Biochemist: Which surface of the target does this binder cover?

Structural biologist: The target is a CAP domain-containing protein from Micrococcales. The 88-residue minibinder covers an exposed strand near its N terminus, the loop leading into that strand, and one face of a neighbouring helix. Every structure and binding effect we discuss is computed, not measured.

Biochemist: The target sequence is: MGLAVAPLPDGRPMVVVVLGYRADDGAIPAASQGAEEALVLTNAERAAFGLPPLTVSADLNTAAQVQADHQASIGEMTHDGNGGFGERLGAVGYRTGAENVAVGQRSVAEVVQGWISSPGHHANIVNEDMTEMGFAVAFGSDGRAYYAQTFGTR

The starting binder is: MPEYEGGSEEDARRIAEEANRLFRRGEYDKIAEYLRGIRFRGVERISVKPYKQPDSIWYIAEDERGRPVVVVYLPFDPDKPIIVALLR

This is the structural model for those sequences.
Amino acid sequence: MGLAVAPLPDGRPMVVVVLGYRADDGAIPAASQGAEEALVLTNAERAAFGLPPLTVSADLNTAAQVQADHQASIGEMTHDGNGGFGERLGAVGYRTGAENVAVGQRSVAEVVQGWISSPGHHANIVNEDMTEMGFAVAFGSDGRAYYAQTFGTR
Amino acid sequence: MPEYEGGSEEDARRIAEEANRLFRRGEYDKIAEYLRGIRFRGVERISVKPYKQPDSIWYIAEDERGRPVVVVYLPFDPDKPIIVALLR
């Protein structure tokens, strides 16, 4: 059981994430919930490396959404498109950043764990120079989910 | 053979309930104290690092090897969810 959403007794919304169990028993959450789940899981890994938590940036979410939408529109996982990563990053006001992409995972937990297990993607997650992140998902006509995680420093 | 199968979600909900109660009262030091007192199977000692950000407070609880066992995310916006991640 990987994710549960329910209100607290006082009515405040709550999300519970439990790792070490298969996390593919739920639907992919809405983009706003997905970005916060990705943030929590990314920051947990960063803490294991002694790094401070990132904050979510609306601008980096926008950059991530542009890339997720591009991948979904062409049915291909890629770092290319819209002038390249540097152009996409610059369009939202960042000079320094990094990007992880993925396709096909059925949950945010699955995609973040996949990036953590991949040395190149993991290096972006634990990059000490990064202070902010964004995350997005888009669905292609092929029925697959396309993901982007964007990191930046202002 | 998962160690936390079936019981972990209820533990995370209990953590979220207590953290929220203390958070609403502004008792941030007590949240860290509460997390340090939780017993996890196979964990000898918990250390807790709070991180205050403009829109939220984070509590990252680690075992004796520095590995995170629970992360608590507390946004100041009451419409945003409290998130508790159990990592062990």
């Amino acid at each position: 059981m990987g994710l549960a959403v329910a209100p607290l007794p006082d009515g405040r919304p709550m999300v519970v994430v439990v790792l070490g169990y298969r996390a593919d028993d739920g639907a992919i959450p809405a983009a706003s919930q997905g970005a916060e789940e990705a943030l929590v899981l990314t920051n947990a890994e960063r803490a294991a490396f002694g790094l401070p938590p990132l904050t979510v940036s609306a601008d980096l979410n926008t950059a991530a959404q542009v890339q997720a939408d591009h991948q979904a529109s062409i049915g291909e996982m890629t770092h290319d498109g819209n002038g390249g990563f540097g152009e996409r990053l610059g369009a939202v006001g960042y000079r320094t950043g990094a990007e992880n992409v993925a396709v096909g995972q059925r949950s945010v937990a699955e995609v973040v764990q996949g990036w953590i297990s991949s040395p190149g993607h993991h290096a972006n997650i634990v990059n000490e120079d990064m202070t902010e992140m964004g995350f997005a998902v888009a669905f292609g006509s092929d029925g697959r989910a396309y993901y982007a995680q964007t990191f930046g420093t202002r | 053979m998962p160690e936390y199968e079936g019981g972990s979600e209820e533990d995370a909900r209990r953590i979220a309930e207590e953290a929220n109660r203390l958070f609403r009262r502004g008792e941030y030091d007590k949240i860290a104290e509460y997390l340090r007192g939780i017993r996890f199977r196979g964990v000898e000692r918990i250390s807790v690092k709070p991180y205050k950000q403009p829109d939220s407070i984070w509590y990252i609880a680690e075992d004796e090897r520095g590995r995170p066992v629970v992360v608590v995310y507390l946004p100041f916006d009451p419409d945003k969810p409290i998130i508790v991640a159990l990592l062990r």

How do they fit together?

Structural biologist: The binder's fourth strand pairs with the target strand around Val15 and Val17. Its sheet lies over the target helix from Glu36 to Ala48, and its first helix meets the target loop around Leu8 and Asp10. Each round is compared with the baseline, the best design so far.

Biochemist: Would changing binder proline 75 to glutamate count as affinity maturation?

Structural biologist: No, predicted affinity stays flat. Either residue hydrogen bonds to target Arg12 through the backbone, which may explain the tolerance. Glutamate also puts a negative charge near target Glu36, with no evident net cost. Pro75 stays.

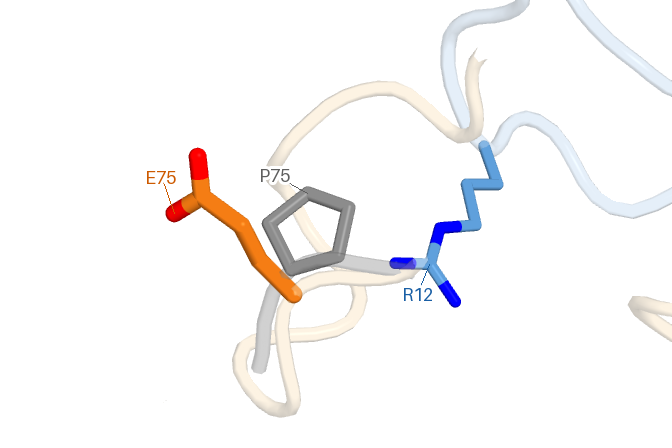
Proline 75 to glutamate beside target Arg12, with the old side chain gray, the new one orange and target residues blue. Dashes in these pictures mark polar contacts in a single prediction; only those that persist from model to model count as bonds in the text.

Biochemist: Tag leucine 86 to phenylalanine: better, worse or tie?

Structural biologist: A predicted tie. Both residues form backbone hydrogen bonds with target Val17 and Leu19. That strand pairing uses no side-chain atoms, so the ring seems to have little to add. We keep leucine.

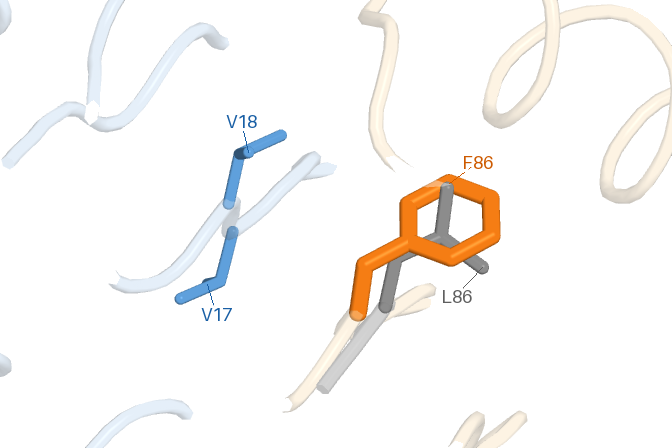
Leucine 86 to phenylalanine, with target Val17 and Val18.

Biochemist: Take alanine 16 to isoleucine, proline 68 to alanine and alanine 85 to tryptophan together. True or false: this binds about as well as the baseline?

Structural biologist: False; it is predicted to bind far worse, and no reliable complex emerges. In the baseline, Ala16 rests on target Met14, Pro68 meets Ala48, and Ala85 grazes Val17 and Val40. Enlarging the alanines could crowd the interface, but no single substitution can be blamed. All are dropped.

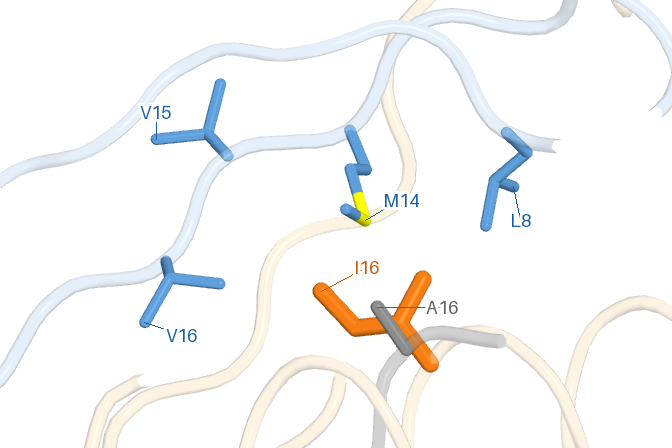
Alanine 16 to isoleucine, with target Leu8, Met14, Val15 and Val16.

Biochemist: What's the likely effect of leucine 87 to alanine?

Structural biologist: No real change is expected. Leu87, in the binder's tail, touches target Leu19 and Ala44; alanine reaches only Leu19. Nearby, binder Ala85 settles against Val17 and Leu19, perhaps compensating. The baseline stands.

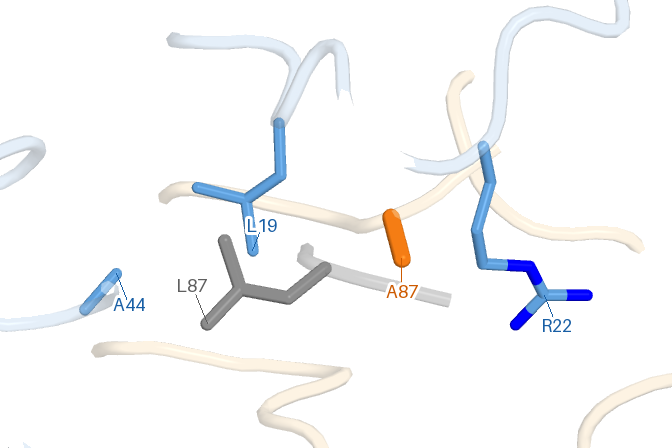
Leucine 87 to alanine, with target Leu19, Arg22 and Ala44.

Biochemist: Does tyrosine 73 to lysine, with valine 84 to serine, leave binding intact?

Structural biologist: No, predicted binding suffers, and the binder's placement becomes uncertain. Tyr73 ordinarily lies against target Glu36 and Val40, while Val84 pairs with the backbone of Val15 and Val17. Lysine lacks the ring's broad surface, and serine favors strands less than valine does. Either could matter, and neither is kept.

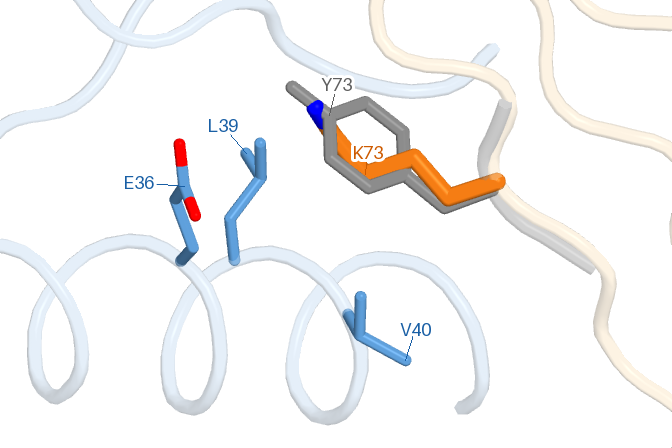
Tyrosine 73 to lysine, with the variant laid onto the earlier pose beside target Glu36, Leu39 and Val40.

Biochemist: I'm curious whether glutamate 62 to leucine holds the target more firmly.

Structural biologist: Yes, far more firmly in the prediction. Glu62, on the binder's second strand, only brushes target Ala47, whereas leucine sits against it. Binder Pro68 also moves its contact from Ala48 to Ala44. Alanine's methyl group offers a carboxylate nothing, so covering it with hydrocarbon plausibly explains the gain. This becomes the baseline.

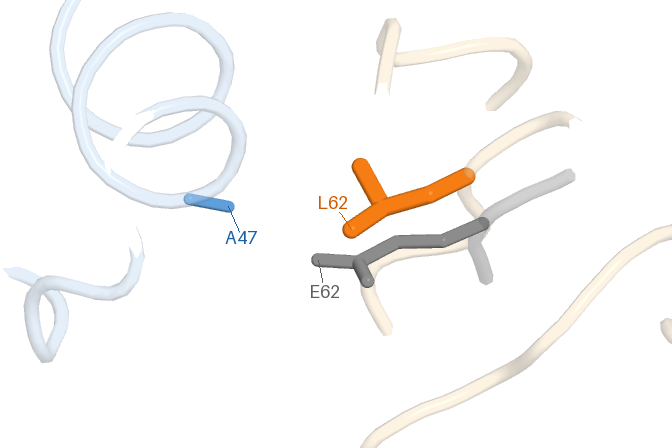
Glutamate 62 to leucine, with target Ala47.

Biochemist: Would leucine 62 to alanine, plus leucine 87 to phenylalanine, mature affinity?

Structural biologist: No, the pair erodes predicted affinity. Ala62 loses hold of target Ala47, while Phe87 extends the tail's reach from Leu19 to Leu41 and Ala44. Losing the leucine that just helped is the natural suspect, though phenylalanine isn't tested alone. Both leucines remain.

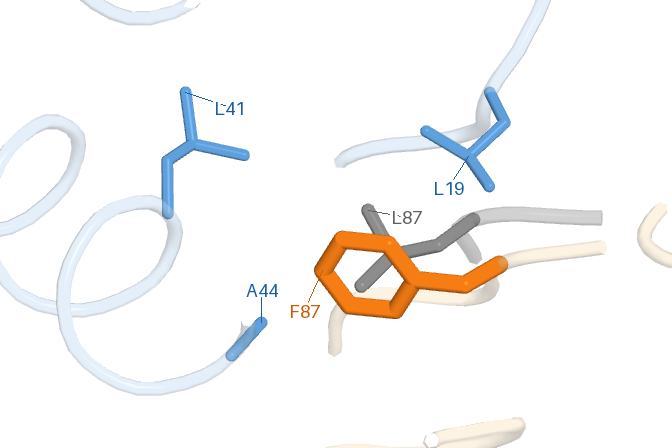
Leucine 87 to phenylalanine, with target Leu19, Leu41 and Ala44.

Biochemist: Better, worse or tie for glutamate 17 to isoleucine with tryptophan 58 to methionine?

Structural biologist: Better, as modelled. In the binder's first helix, Ile17 keeps the contact with target Pro9 and gives up Leu8, which binder Ala16 picks up. Trp58 spans target Leu39, Val40, Asn43 and Pro53; methionine retains Leu39 and Asn43. A nonpolar partner may suit Pro9, or flexible methionine may fit the helix more easily, but the credit can't be divided. Both carry forward.

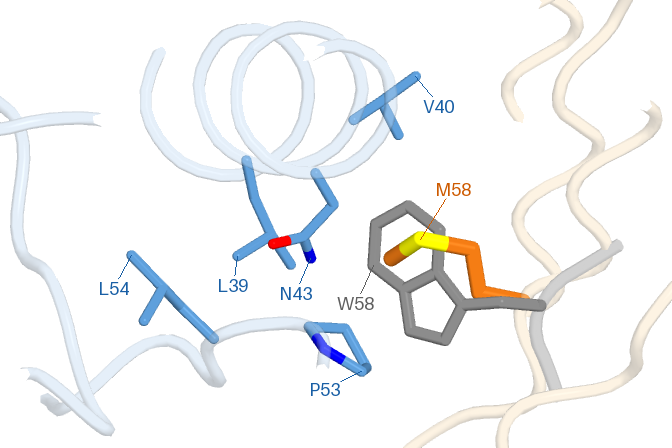
Tryptophan 58 to methionine, with target Leu39, Val40, Asn43, Pro53 and Leu54.

Biochemist: Suppose I claim that valine 71 to leucine binds about like the baseline.

Structural biologist: False; the variant is computed to bind worse. Val71, on the third strand, meets target Val40 and Ala44, and leucine adds Asn43. But binder Ile60 loses Asn43, Pro68 loses Ala44 and Ala85 loses Val17. The longer side chain seems to displace its neighbours, so valine stays.

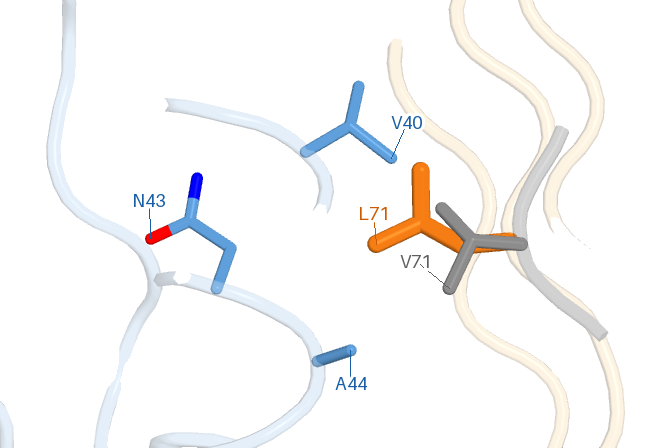
Valine 71 to leucine, with target Val40, Asn43 and Ala44.

Biochemist: What should I expect from glycine 66 to threonine with isoleucine 83 to aspartate?

Structural biologist: A large predicted loss, with no dependable docking arrangement. Gly66 is in a loop that skims target Ala48, while Ile83 lies against Glu36 and Val40. Aspartate would put a charge beside both an acid and a hydrophobic side chain, which looks costly, although replacing glycine could also strain the loop. Both are discarded.

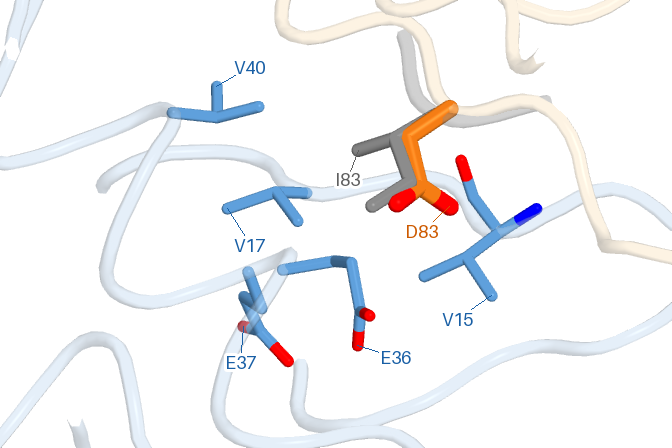
Isoleucine 83 to aspartate, with the variant laid onto the earlier pose beside target Val15, Val17, Glu36, Glu37 and Val40.

Biochemist: Does binding survive proline 81 to tryptophan?

Structural biologist: Yes, and it is predicted to improve. Pro81, just before the fourth strand, touches target Pro13, Met14 and Val15. With tryptophan the binder shifts, and the ring meets Val18, Leu19, Gly20 and Pro29. Binder Ala12 trades Val16 for Val17, and Ala16 gains Leu19. The benefit may come from the whole rearrangement as much as from the ring's nonpolar surface. This is the new baseline.

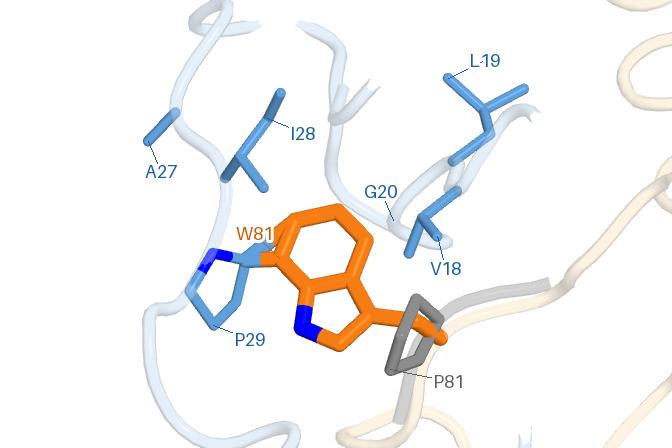
Proline 81 to tryptophan, with the old binder laid onto the new pose near target Val18, Leu19, Gly20 and Pro29.

Biochemist: Is the target held more firmly with glycine 7 to methionine, tyrosine 51 to isoleucine and isoleucine 60 to glutamine?

Structural biologist: No, much less firmly, by prediction. Met7 loses glycine's faint contact with target Pro13 and Val15, while Ile51 still meets Pro53. Ile60 sits against Asn43 and Ala47, which glutamine hardly reaches. Losing that hydrophobic cover may hurt, but the pose also shifts and the substitutions are confounded. None is retained.

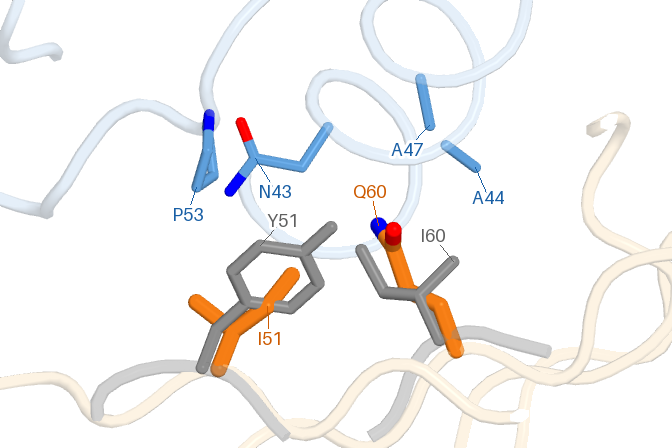
Isoleucine 60 to glutamine and tyrosine 51 to isoleucine, with the old binder laid onto the new pose beside target Asn43, Ala44, Ala47 and Pro53.

Biochemist: Is glutamate 5 to tyrosine an affinity-maturing change?

Structural biologist: No, computed affinity is about the same. Neither side chain makes lasting contact with the target from this N-terminal loop, so the ring presumably has nothing to grip. Glu5 stays.

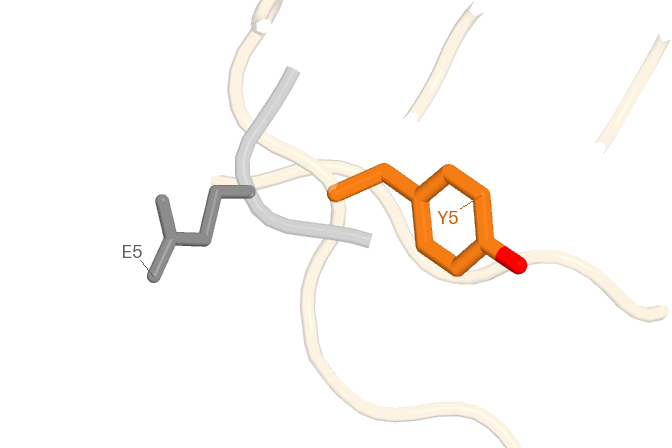
Glutamate 5 to tyrosine, with no target residue close enough to be drawn.

Biochemist: How would you tag methionine 58 to histidine, glycine 66 to tryptophan and leucine 86 to tyrosine together?

Structural biologist: Far worse, the predictions say. Met58 now touches target Asn43 and Pro53, whereas histidine meets only Leu39. Trp66, like glycine, just skims Ala48. Tyr86 loses the backbone pairing that Leu86 makes with Val15 in this pose. Both the helix contact and the strand pairing seem to loosen, though I can't single out a cause. The baseline holds.

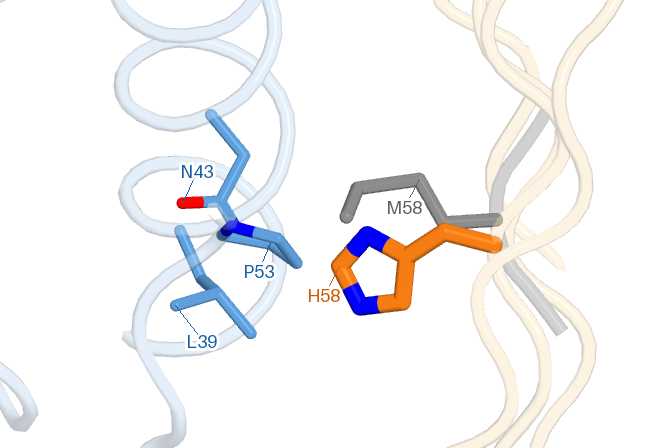
Methionine 58 to histidine, with target Leu39, Asn43 and Pro53.

Biochemist: True or false: alanine 85 to valine makes little difference?

Structural biologist: False; predicted binding is worse. Ala85 lightly touches target Val15, Val16, Val40 and Leu41. Valine presses against Met14, Val16, Val40 and Leu41, but binder Ile60 loses Asn43. Extra bulk here may lever the sheet away from the target helix. We keep alanine.

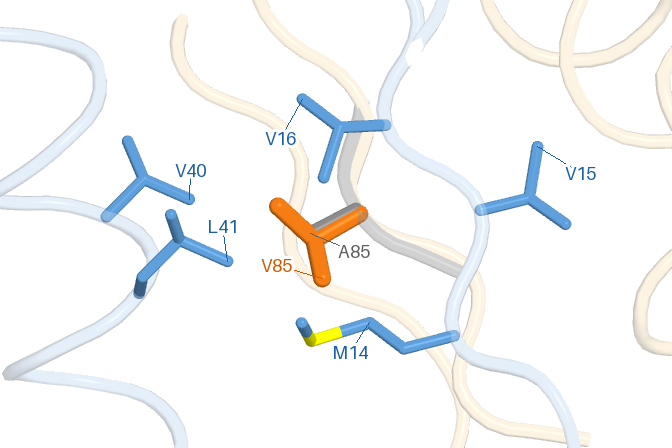
Alanine 85 to valine, with target Met14, Val15, Val16, Val40 and Leu41.

Biochemist: And the likely effect of serine 56 to alanine, lysine 80 to arginine and tryptophan 81 to proline?

Structural biologist: A predicted gain, and all are kept. Position 56 makes no stable target contact either way. Lys80 only approaches target Glu36, whereas Arg80 forms a salt bridge with it and a backbone hydrogen bond to Arg12. The binder shifts back, with Pro81 leaving tryptophan's site for Pro13, Met14, Val15 and Gln33. Since proline alone fares worse than tryptophan, the other substitutions probably supply the gain. The salt bridge is an attractive explanation, but it isn't isolated.

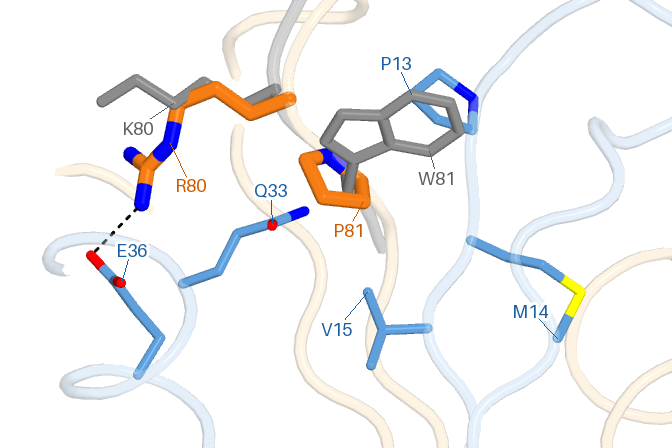
Tryptophan 81 to proline and lysine 80 to arginine, with the old binder laid onto the new pose beside target Pro13, Met14, Val15, Gln33 and Glu36.

Biochemist: Which design is best overall?

Structural biologist: That last one. It differs from the start by Ile17, Ala56, Met58, Leu62 and Arg80, and is predicted to bind far better, with a confidently modelled interface.

Its sequence is: MPEYEGGSEEDARRIAIEANRLFRRGEYDKIAEYLRGIRFRGVERISVKPYKQPDAIMYIALDERGRPVVVVYLPFDPDRPIIVALLR

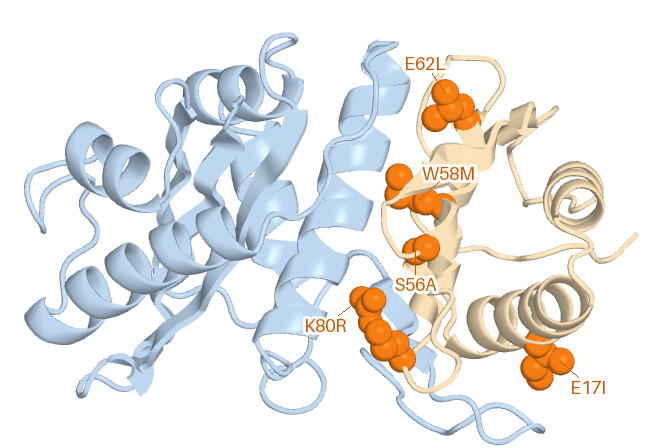
The whole final complex, with the target pale blue, the binder pale orange and side chains that differ from the start as orange spheres.

Biochemist: So what does this target want from a binder?

Structural biologist: The predictions favor backbone pairing from binder Ile82, Val84 and Leu86 along target Pro13, Val15 and Val17, beside a largely hydrophobic face covering the target helix. Leu62 against target Ala47 has the clearest support. Met58, Ile60, Tyr73 and Ile83 complete that cover, though their evidence comes from combined substitutions.

Around the edges, the favored design sets Ile17 against target Pro9 and pairs charges, binder Arg24 with target Asp10 and binder Arg80 with target Glu36. Position 81 accommodates proline or tryptophan, in different poses.

The predictions argue against enlarging binder Val71 or Ala85 and, more tentatively, against charged or polar replacements at 60, 73 and 83. Extra contacts seem to help little when they cost a neighbouring residue its fit.